# Fitting a nanobody to a head-to-tail stopper

This site on the head-to-tail stopper protein poses a mixed chemical problem. Small nonpolar surfaces lie among exposed backbone and charged side chains, so a binder must cover the greasy parts without stranding polar groups away from water. All structures and outcomes here are computed from predicted interfaces, not measured.

Target: MILDDRPHKLQYLITAPGYEDKNGDYHQGESRWEGDIPCRNVPAGKAEQKQFEDGAVRTYSATIRLDAECREFTVGDRVKLFLSGDIVRECEVKGFHRYQLYAKLWV

Starting nanobody: QLQLVESGGGLVQAGGSLRLSCTASGSIYAMGWFRQGPGKEREFVAVIIWRFGNTYYVDSVKGRFTISRDNAKNTLYLQMNSLKSEDTAVYYCAAAVSPRSKQFDYWGKGTRVTVSS

Predicted complex (target, then binder):
């Protein structure tokens, strides 16, 4: 018997780069929400500060626990969380770290 | 400074196939192909998001062209099948090195594809 440790779902935004044509006009690339990643959202209760591995201090309001085998995330990535009760929350990644047994996002 | 080197262009008969290659000298977020036909504006053809493998194509090439990558060789490919005369163009490899890039910042010199009837 295994308890579900990953009750929530996460999607991530993938944006193709745009381009500037020879006349100076900008053409925006496509964006799509991708993925259906099992996760656990853990609210911090209120905004907290943390110094991340790149030396920057950033404010976060929740952490997200992912399987250790998940994709790599980068600061600034956009994620969408599907929580209990049909609650949907869009967040920006403030940090990411892969541990031996799980991975963690700060948002 | 990221460098992009295309190869594989040439002359091919309509209905034929051709594979373009583009080797990058550094880290990549996304790479893609653009083309410029005679008397036309440069147009988007296809893009791949390097880490995730997501691909996007212009409608006119869907089902005929396949963009792919070889991560070990840091090389982008465009497999072009069922070629038509309207595919005649100079094909450019392009790259962005960051998900924050608003556009492709690095461009190759281009490789010419001519499709004869």
């Amino acid at each position: 018997m295994i308890l579900d440790d990953r009750p929530h779902k996460l999607q991530y935004l993938i944006t193709a780069p745009g381009y500037e044509d020879k006349n100076g006009d900008y053409h925006q690339g496509e964006s799509r929400w991708e993925g259906d990643i099992p996760c656990r959202n853990v609210p911090a209760g209120k905004a907290e500060q943390k110094q991340f591995e790149d030396g920057a201090v950033r404010t976060y309001s929740a952490t997200i626990r992912l399987d250790a085998e998940c994709r790599e995330f980068t600061v600034g990535d956009r994620v969408k969380l599907f929580l209990s009760g049909d609650i949907v929350r869009e967040c920006e990644v403030k940090g990411f770290h892969r541990y031996q047994l799980y991975a963690k996002l700060w948002v | 400074q990221l460098q992009l080197v295309e190869s594989g262009g040439g002359l091919v008969q309509a209905g034929g196939s051709l594979r373009l290659s583009c080797t990058a000298s550094g880290s990549i977020y996304a790479m893609g192909w653009f083309r410029q036909g005679p008397g036309k504006e440069r147009e988007f053809v296809a893009v791949i998001i390097w880490r995730f493998g997501n691909t996007y194509y212009v409608d006119s090439v869907k089902g005929r062209f396949t963009i792919s990558r070889d991560n070990a060789k840091n090389t982008l490919y465009l497999q072009m099948n069922s070629l038509k005369s309207e595919d005649t163009a100079v094909y450019y490899c392009a790259a962005a090195v960051s998900p924050r890039s608003k556009q492709f910042d690095y461009w190759g010199k281009g490789t010419r594809v001519t499709v004869s009837s």

Numbering runs sequentially along each chain and follows no antibody scheme. Initially, binder Ala30, Ala96 and Phe104 gather around target Pro17, binder Ile49 and Phe52 rest on target Ile14, and binder Arg100 forms a salt bridge with target Asp77. Each variant is built from the baseline, the best design so far, and compared with it.

## 1. Phe104Met

With Phe104Met, the binder's predicted affinity falls. Binder Phe104 lies against target Pro17 and makes a backbone-to-backbone hydrogen bond with target Gly18. The methionine variant has no reliable pose, but a flexible chain plausibly fits proline less well than a flat ring does.

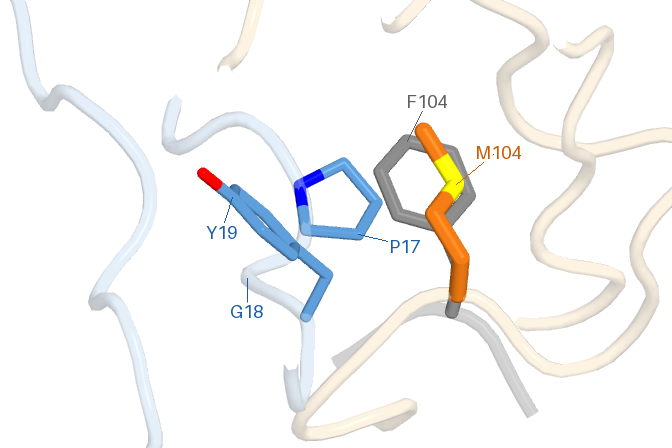
Phe104Met, with the old side chain in gray, the new one in orange, and target Pro17, Gly18 and Tyr19 in blue. The close-ups each come from a single predicted structure, whose polar contacts are dashed; the text counts only contacts that most of the models share.

## 2. Phe104Val

With Phe104Val in place, modelled binding is weaker than for the baseline. The variant cannot be placed with confidence. Valine is nonpolar but short and branched, so it may not cover target Pro17 as the ring does. Phe104 stays.

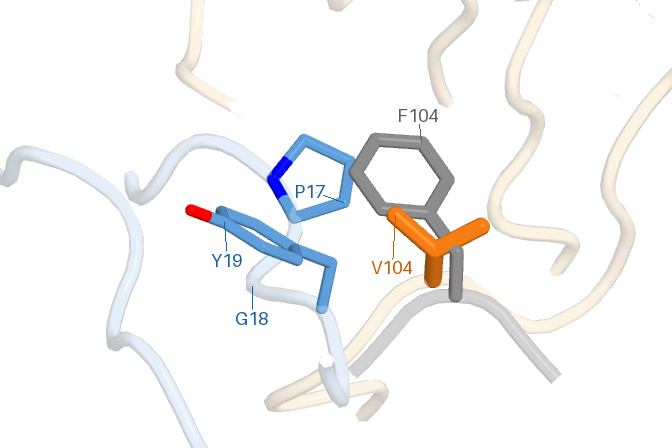
Phe104Val beside target Pro17, Gly18 and Tyr19.

## 3. Ile49Leu

With Ile49Leu, the binder is predicted to grip the target less well. Binder Ile49 nestles against target Ile14 and Ala16, whereas leucine's contacts are uncertain. The side chains are isomers that branch at different carbons, which suggests that shape matters here as well as hydrophobicity.

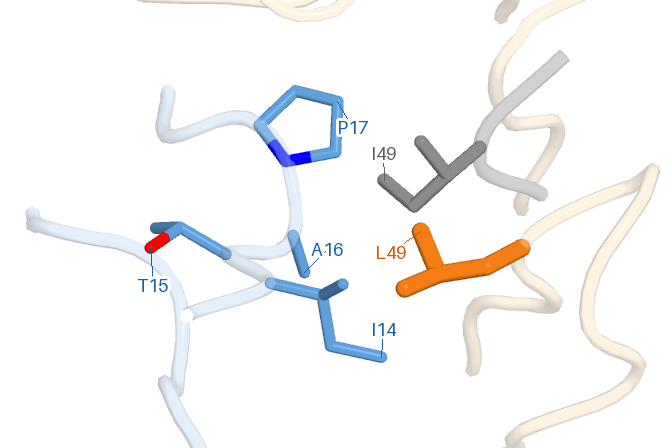
Ile49Leu near target Ile14, Thr15, Ala16 and Pro17.

## 4. Val47Tyr + Pro99Glu + Phe104Ile

Applied to the baseline, Val47Tyr + Pro99Glu + Phe104Ile is predicted to disfavor binding. Beforehand, binder Val47 only grazes target Ala16 and Pro17, and binder Pro99 has no steady partner. No dependable pose emerges afterward. Losing the binder's Phe104 ring is a plausible cause, given the single substitutions there, but the added bulk and charge could also contribute.

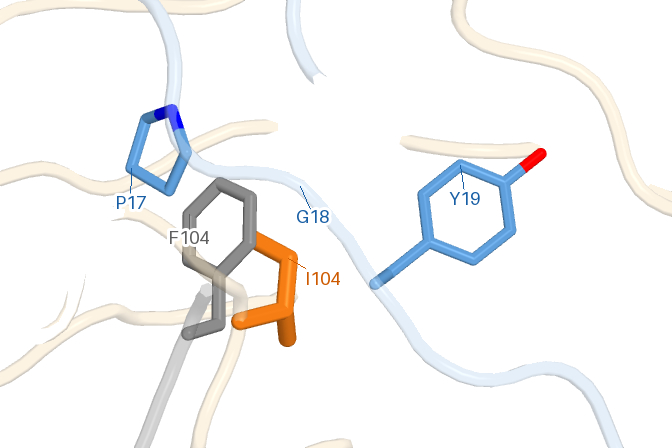
Phe104Ile with target Pro17, Gly18 and Tyr19.

## 5. Val47Phe + Gln103His + Phe104Val

Val47Phe + Gln103His + Phe104Val gives a binder expected to be looser than the baseline. All the replaced residues lie near target Pro17 or Gly18, with binder Gln103 resting on the glycine. Their new arrangement is unresolved. Phe104Val is already unfavorable alone, and its companions fail to rescue it.

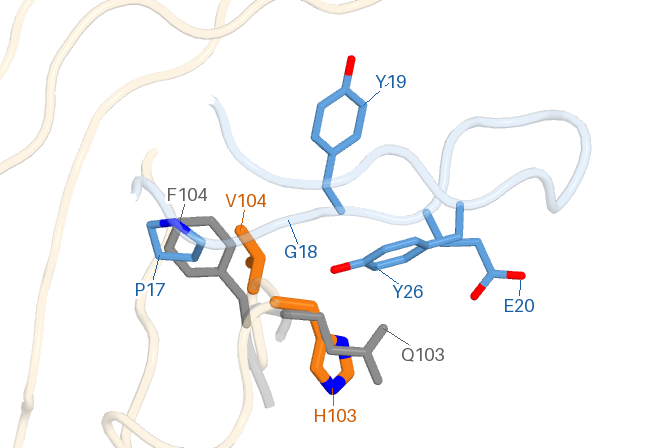
Gln103His + Phe104Val near target Pro17, Gly18, Tyr19, Glu20 and Tyr26.

## 6. Ile49Tyr + Pro99Asn + Arg100His

With Ile49Tyr + Pro99Asn + Arg100His, computed affinity drops. In the baseline, binder Arg100 pairs with target Asp77 and hydrogen-bonds to the backbone of target Val75. Histidine, shorter and mostly neutral, may do neither, while tyrosine may crowd target Ile14. Without a trustworthy pose these remain guesses, and the starting design is still the baseline.

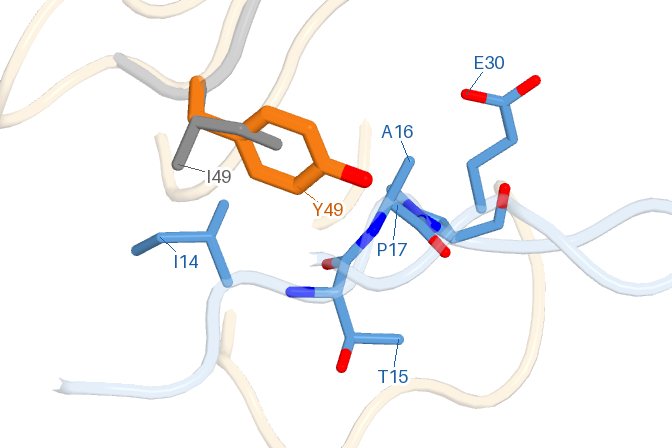
Ile49Tyr, with the variant laid onto the earlier design's pose, near target Ile14, Ala16, Pro17 and Glu30.

## 7. Tyr56Phe

With Tyr56Phe in place, predicted binding is stronger than for the baseline. Binder Tyr56 lies against target Ala16, Glu30 and Arg32. Phenylalanine keeps those partners and adds target Ile14 and Ser31. Burying a hydroxyl without a hydrogen-bond partner is costly, so removing it may let the ring settle more fully.

Elsewhere, binder Tyr29 loses its hydrogen bond to the backbone of target Thr15, binder Phe44 leaves target Tyr19, and binder Ile49 leaves target Ala16. A design can therefore improve while shedding contacts. Tyr56Phe is carried forward.

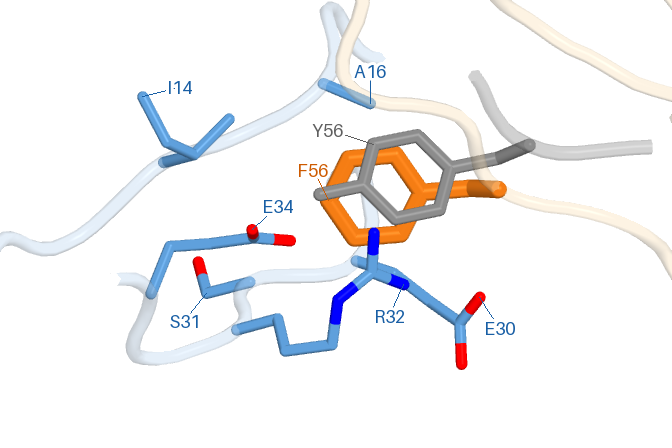
Tyr56Phe among target Ile14, Ala16, Glu30, Ser31, Arg32 and Glu34.

## 8. Phe56Tyr + Pro99Arg + Lys102Arg

With Phe56Tyr + Pro99Arg + Lys102Arg, the modelled grip on the target worsens. Binder Lys102 uses its backbone to hydrogen-bond with target Gly18 and Tyr26, so arginine offers no obvious advantage there. The variant's pose is uncertain. Restoring the hydroxyl at binder position 56 probably undoes the previous gain, but the arginines cannot be judged separately.

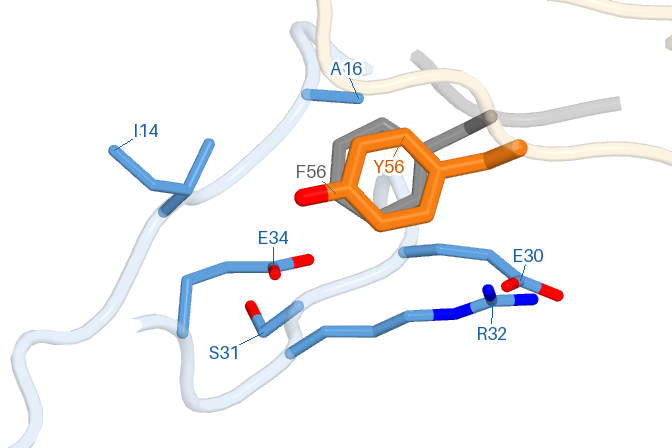
Phe56Tyr near target Ile14, Ala16, Glu30, Ser31, Arg32 and Glu34.

## 9. Gln103His

Applied to the baseline, Gln103His disfavors binding in the prediction. Glutamine sits against target Gly18, whereas histidine only brushes target Pro17, Gly18 and Tyr19. A rigid ring may follow this backbone less closely than a flexible amide side chain. Binder Phe44 and Asn54 gain packing with target Tyr19 and Glu34, respectively, without making up the difference.

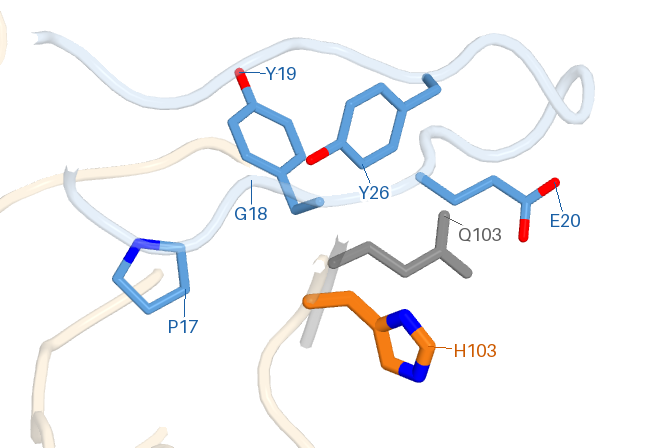
Gln103His beside target Pro17, Gly18, Tyr19, Glu20 and Tyr26.

## 10. Phe104Tyr

Phe104Tyr gives a binder expected to be on par with the baseline. Tyrosine covers target Pro17 and Gly18, although the backbone hydrogen bond to Gly18 disappears, as does binder Gln103's packing there. Binder Phe44 and Asn54 again pick up packing with target Tyr19 and Glu34. The tie suggests that the aromatic ring is the useful feature and the hydroxyl brings no net benefit. The baseline keeps Phe104.

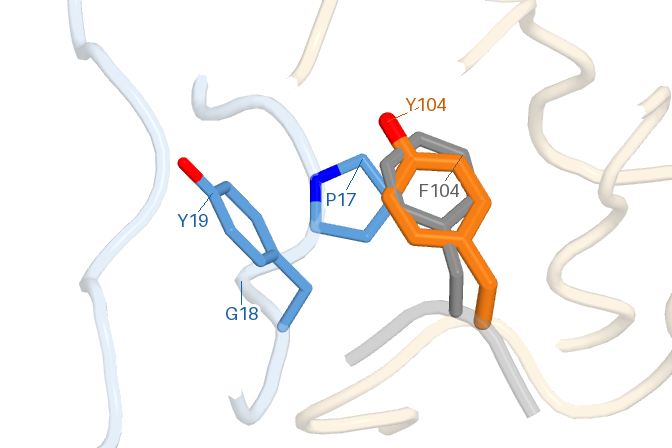
Phe104Tyr with target Pro17, Gly18 and Tyr19.

## 11. Ala96Leu

With Ala96Leu, predicted affinity falls. Either side chain touches target Pro17, but the surroundings rearrange. Binder Val47 replaces binder Ala30 against that proline, binder Ile49 loses target Ile14, and binder Phe56 loses target Ser31. Target Glu72 gains a salt bridge from binder Arg51 and packing from binder Phe52. The larger leucine may wedge the binder into a poorer overall fit, so Ala96 stays.

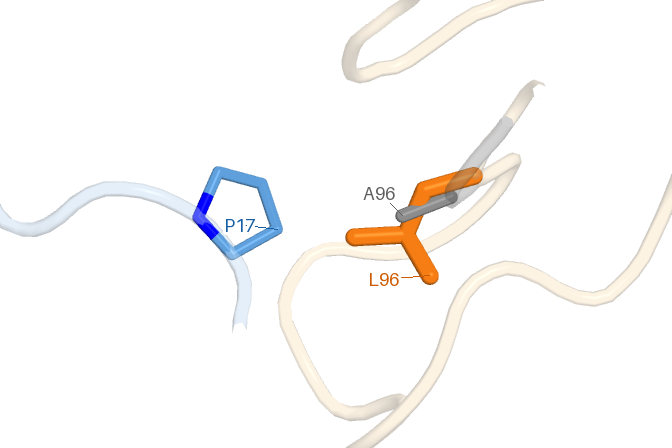
Ala96Leu next to target Pro17.

## 12. Asn54Ser

With Asn54Ser in place, computed binding is stronger than for the baseline. Binder Asn54 touches target Ile14 and hydrogen-bonds to target Glu34. Serine keeps only the hydrogen bond. Its small hydroxyl may satisfy the carboxylate without pressing a polar amide against a nonpolar side chain. Asn54Ser joins Tyr56Phe in the baseline.

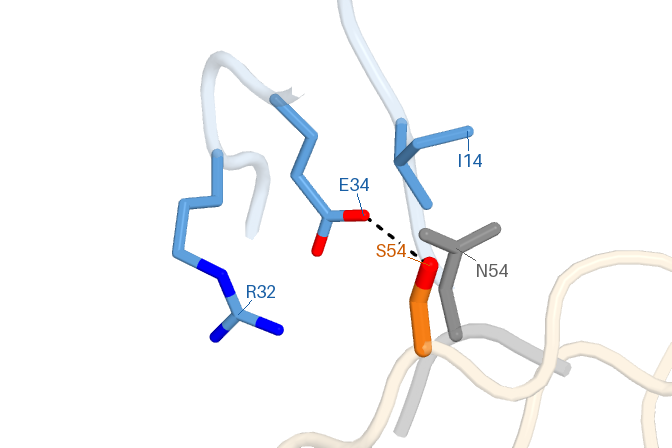
Asn54Ser near target Ile14, Arg32 and Glu34.

## 13. Phe52Leu + Val97Ala + Pro99Lys

With Phe52Leu + Val97Ala + Pro99Lys, the binder is predicted to grip the target better. Binder Leu52 preserves the packing against target Ile14 and Arg71, and binder position 97 has no steady contact before or after. Unlike proline, binder Lys99 reaches the target, forming a salt bridge with its Asp77 and a hydrogen bond with its Thr74.

These polar contacts may outweigh the lysine's closeness to positively charged target Arg71, although no variant isolates its contribution. All three substitutions enter the baseline.

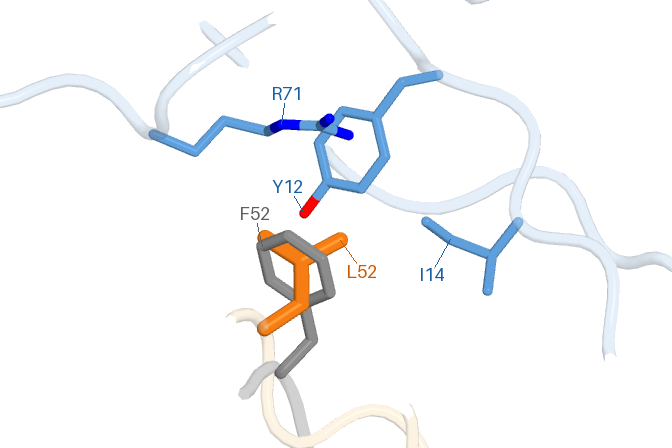
Phe52Leu beside target Tyr12, Ile14 and Arg71.

## 14. Phe104Ser

Applied to the baseline, Phe104Ser is computed to disfavor binding. Serine retains the backbone hydrogen bond to target Gly18 but gives up the packing against target Pro17, while binder Phe56 gains a contact with target Thr15. Tyrosine makes the opposite trade and is tolerated, which points to covering the proline as this position's main job.

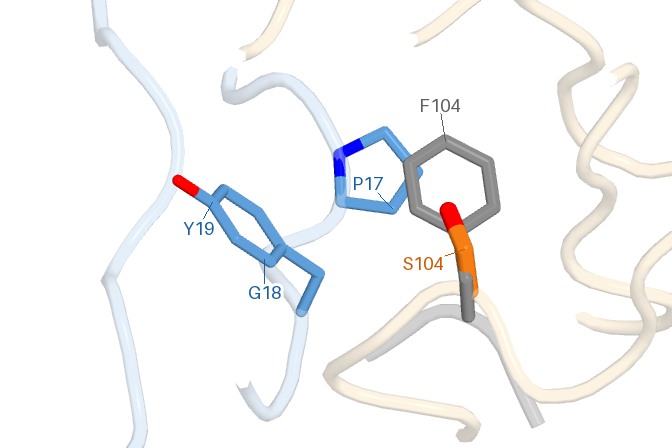
Phe104Ser with target Pro17, Gly18 and Tyr19.

## 15. Ile49Arg + Arg51Ser + Lys102Ser

Ile49Arg + Arg51Ser + Lys102Ser gives a binder expected to be far looser than the baseline. Beforehand, binder Ile49 rests on target Ile14, binder Arg51 leans on target Glu72, and the backbone of binder Lys102 bonds to target Gly18 and Tyr26. The variant yields no credible pose. Placing a charge against nonpolar Ile14 is a reasonable suspect, but either serine could share responsibility.

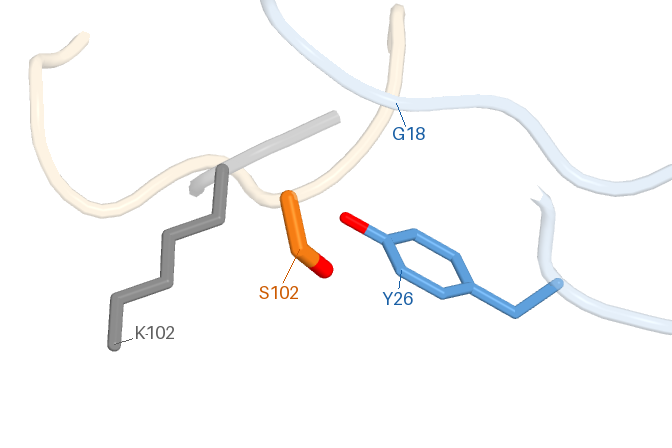
Lys102Ser, with the variant laid onto the earlier design's pose, near target Gly18 and Tyr26.

## 16. Ile49Thr + Leu52Phe + Thr55Ile

With Ile49Thr + Leu52Phe + Thr55Ile, modelled affinity falls sharply. Binder Thr49 scarcely reaches target Ile14, and binder Phe52 loses it while keeping target Arg71. Binder Ile55 preserves the backbone hydrogen bond to target Arg32.

Poorer coverage of Ile14 may explain the loss, even though binder Ser54 now touches it. Binder Glu41 also approaches the like charge of target Asp21. Since Phe52 does reach Ile14 in the starting design, its fit seems to depend on its neighbors.

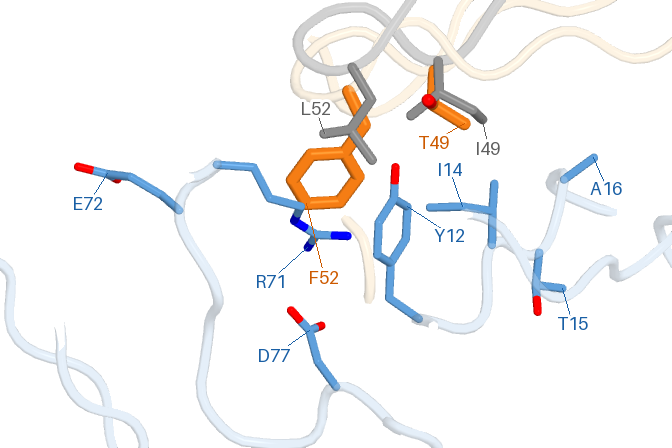
Ile49Thr + Leu52Phe near target Tyr12, Ile14, Ala16, Arg71 and Glu72.

## 17. Thr55Val

With Thr55Val in place, predicted binding is about the same as for the baseline. Both residues hydrogen-bond to target Arg32 through their own backbone, which probably explains why exchanging a side-chain hydroxyl for a methyl matters little. The baseline keeps Thr55.

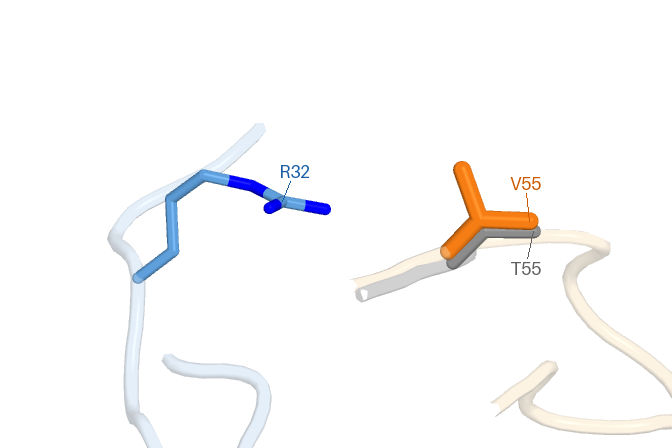
Thr55Val beside target Arg32.

## What this target wants from a binder

The best design is variant 13, which carries Phe52Leu + Asn54Ser + Tyr56Phe + Val97Ala + Pro99Lys. It is predicted to bind far better than the starting nanobody, and its interface is modelled with confidence.

Final sequence: QLQLVESGGGLVQAGGSLRLSCTASGSIYAMGWFRQGPGKEREFVAVIIWRLGSTFYVDSVKGRFTISRDNAKNTLYLQMNSLKSEDTAVYYCAAAASKRSKQFDYWGKGTRVTVSS

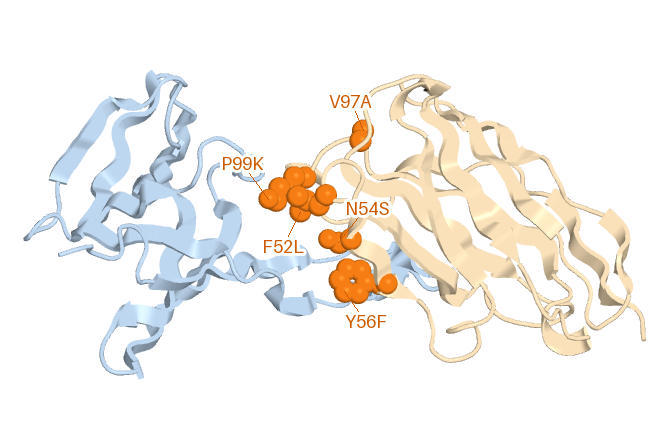
The whole final complex, with the target in pale blue, the binder in pale orange, and side chains that differ from the start as orange spheres.

The predictions favor closely fitted nonpolar cover for target Pro17 and Ile14. At the proline, the binder does best with an aromatic ring at position 104 and a small alanine at 96. Around the isoleucine, the favored binder residues are Ile49, Leu52 and Phe56, with direct support for isoleucine over leucine at 49 and phenylalanine over tyrosine at 56.

Around that core, the predictions favor a small hydrogen-bond donor at binder position 54 for target Glu34, and a flexible glutamine at 103 against target Gly18. Binder Lys99 pairs with target Asp77, a role that binder Arg100 no longer fills, though the lysine's benefit is inferred from a combined change. The backbones of binder residues 55, 102 and 104 supply further hydrogen bonds.

The models argue against nonaromatic residues at binder position 104, extra bulk at 96 and histidine at 103. Less directly, they also discourage polar or charged replacements for binder Ile49.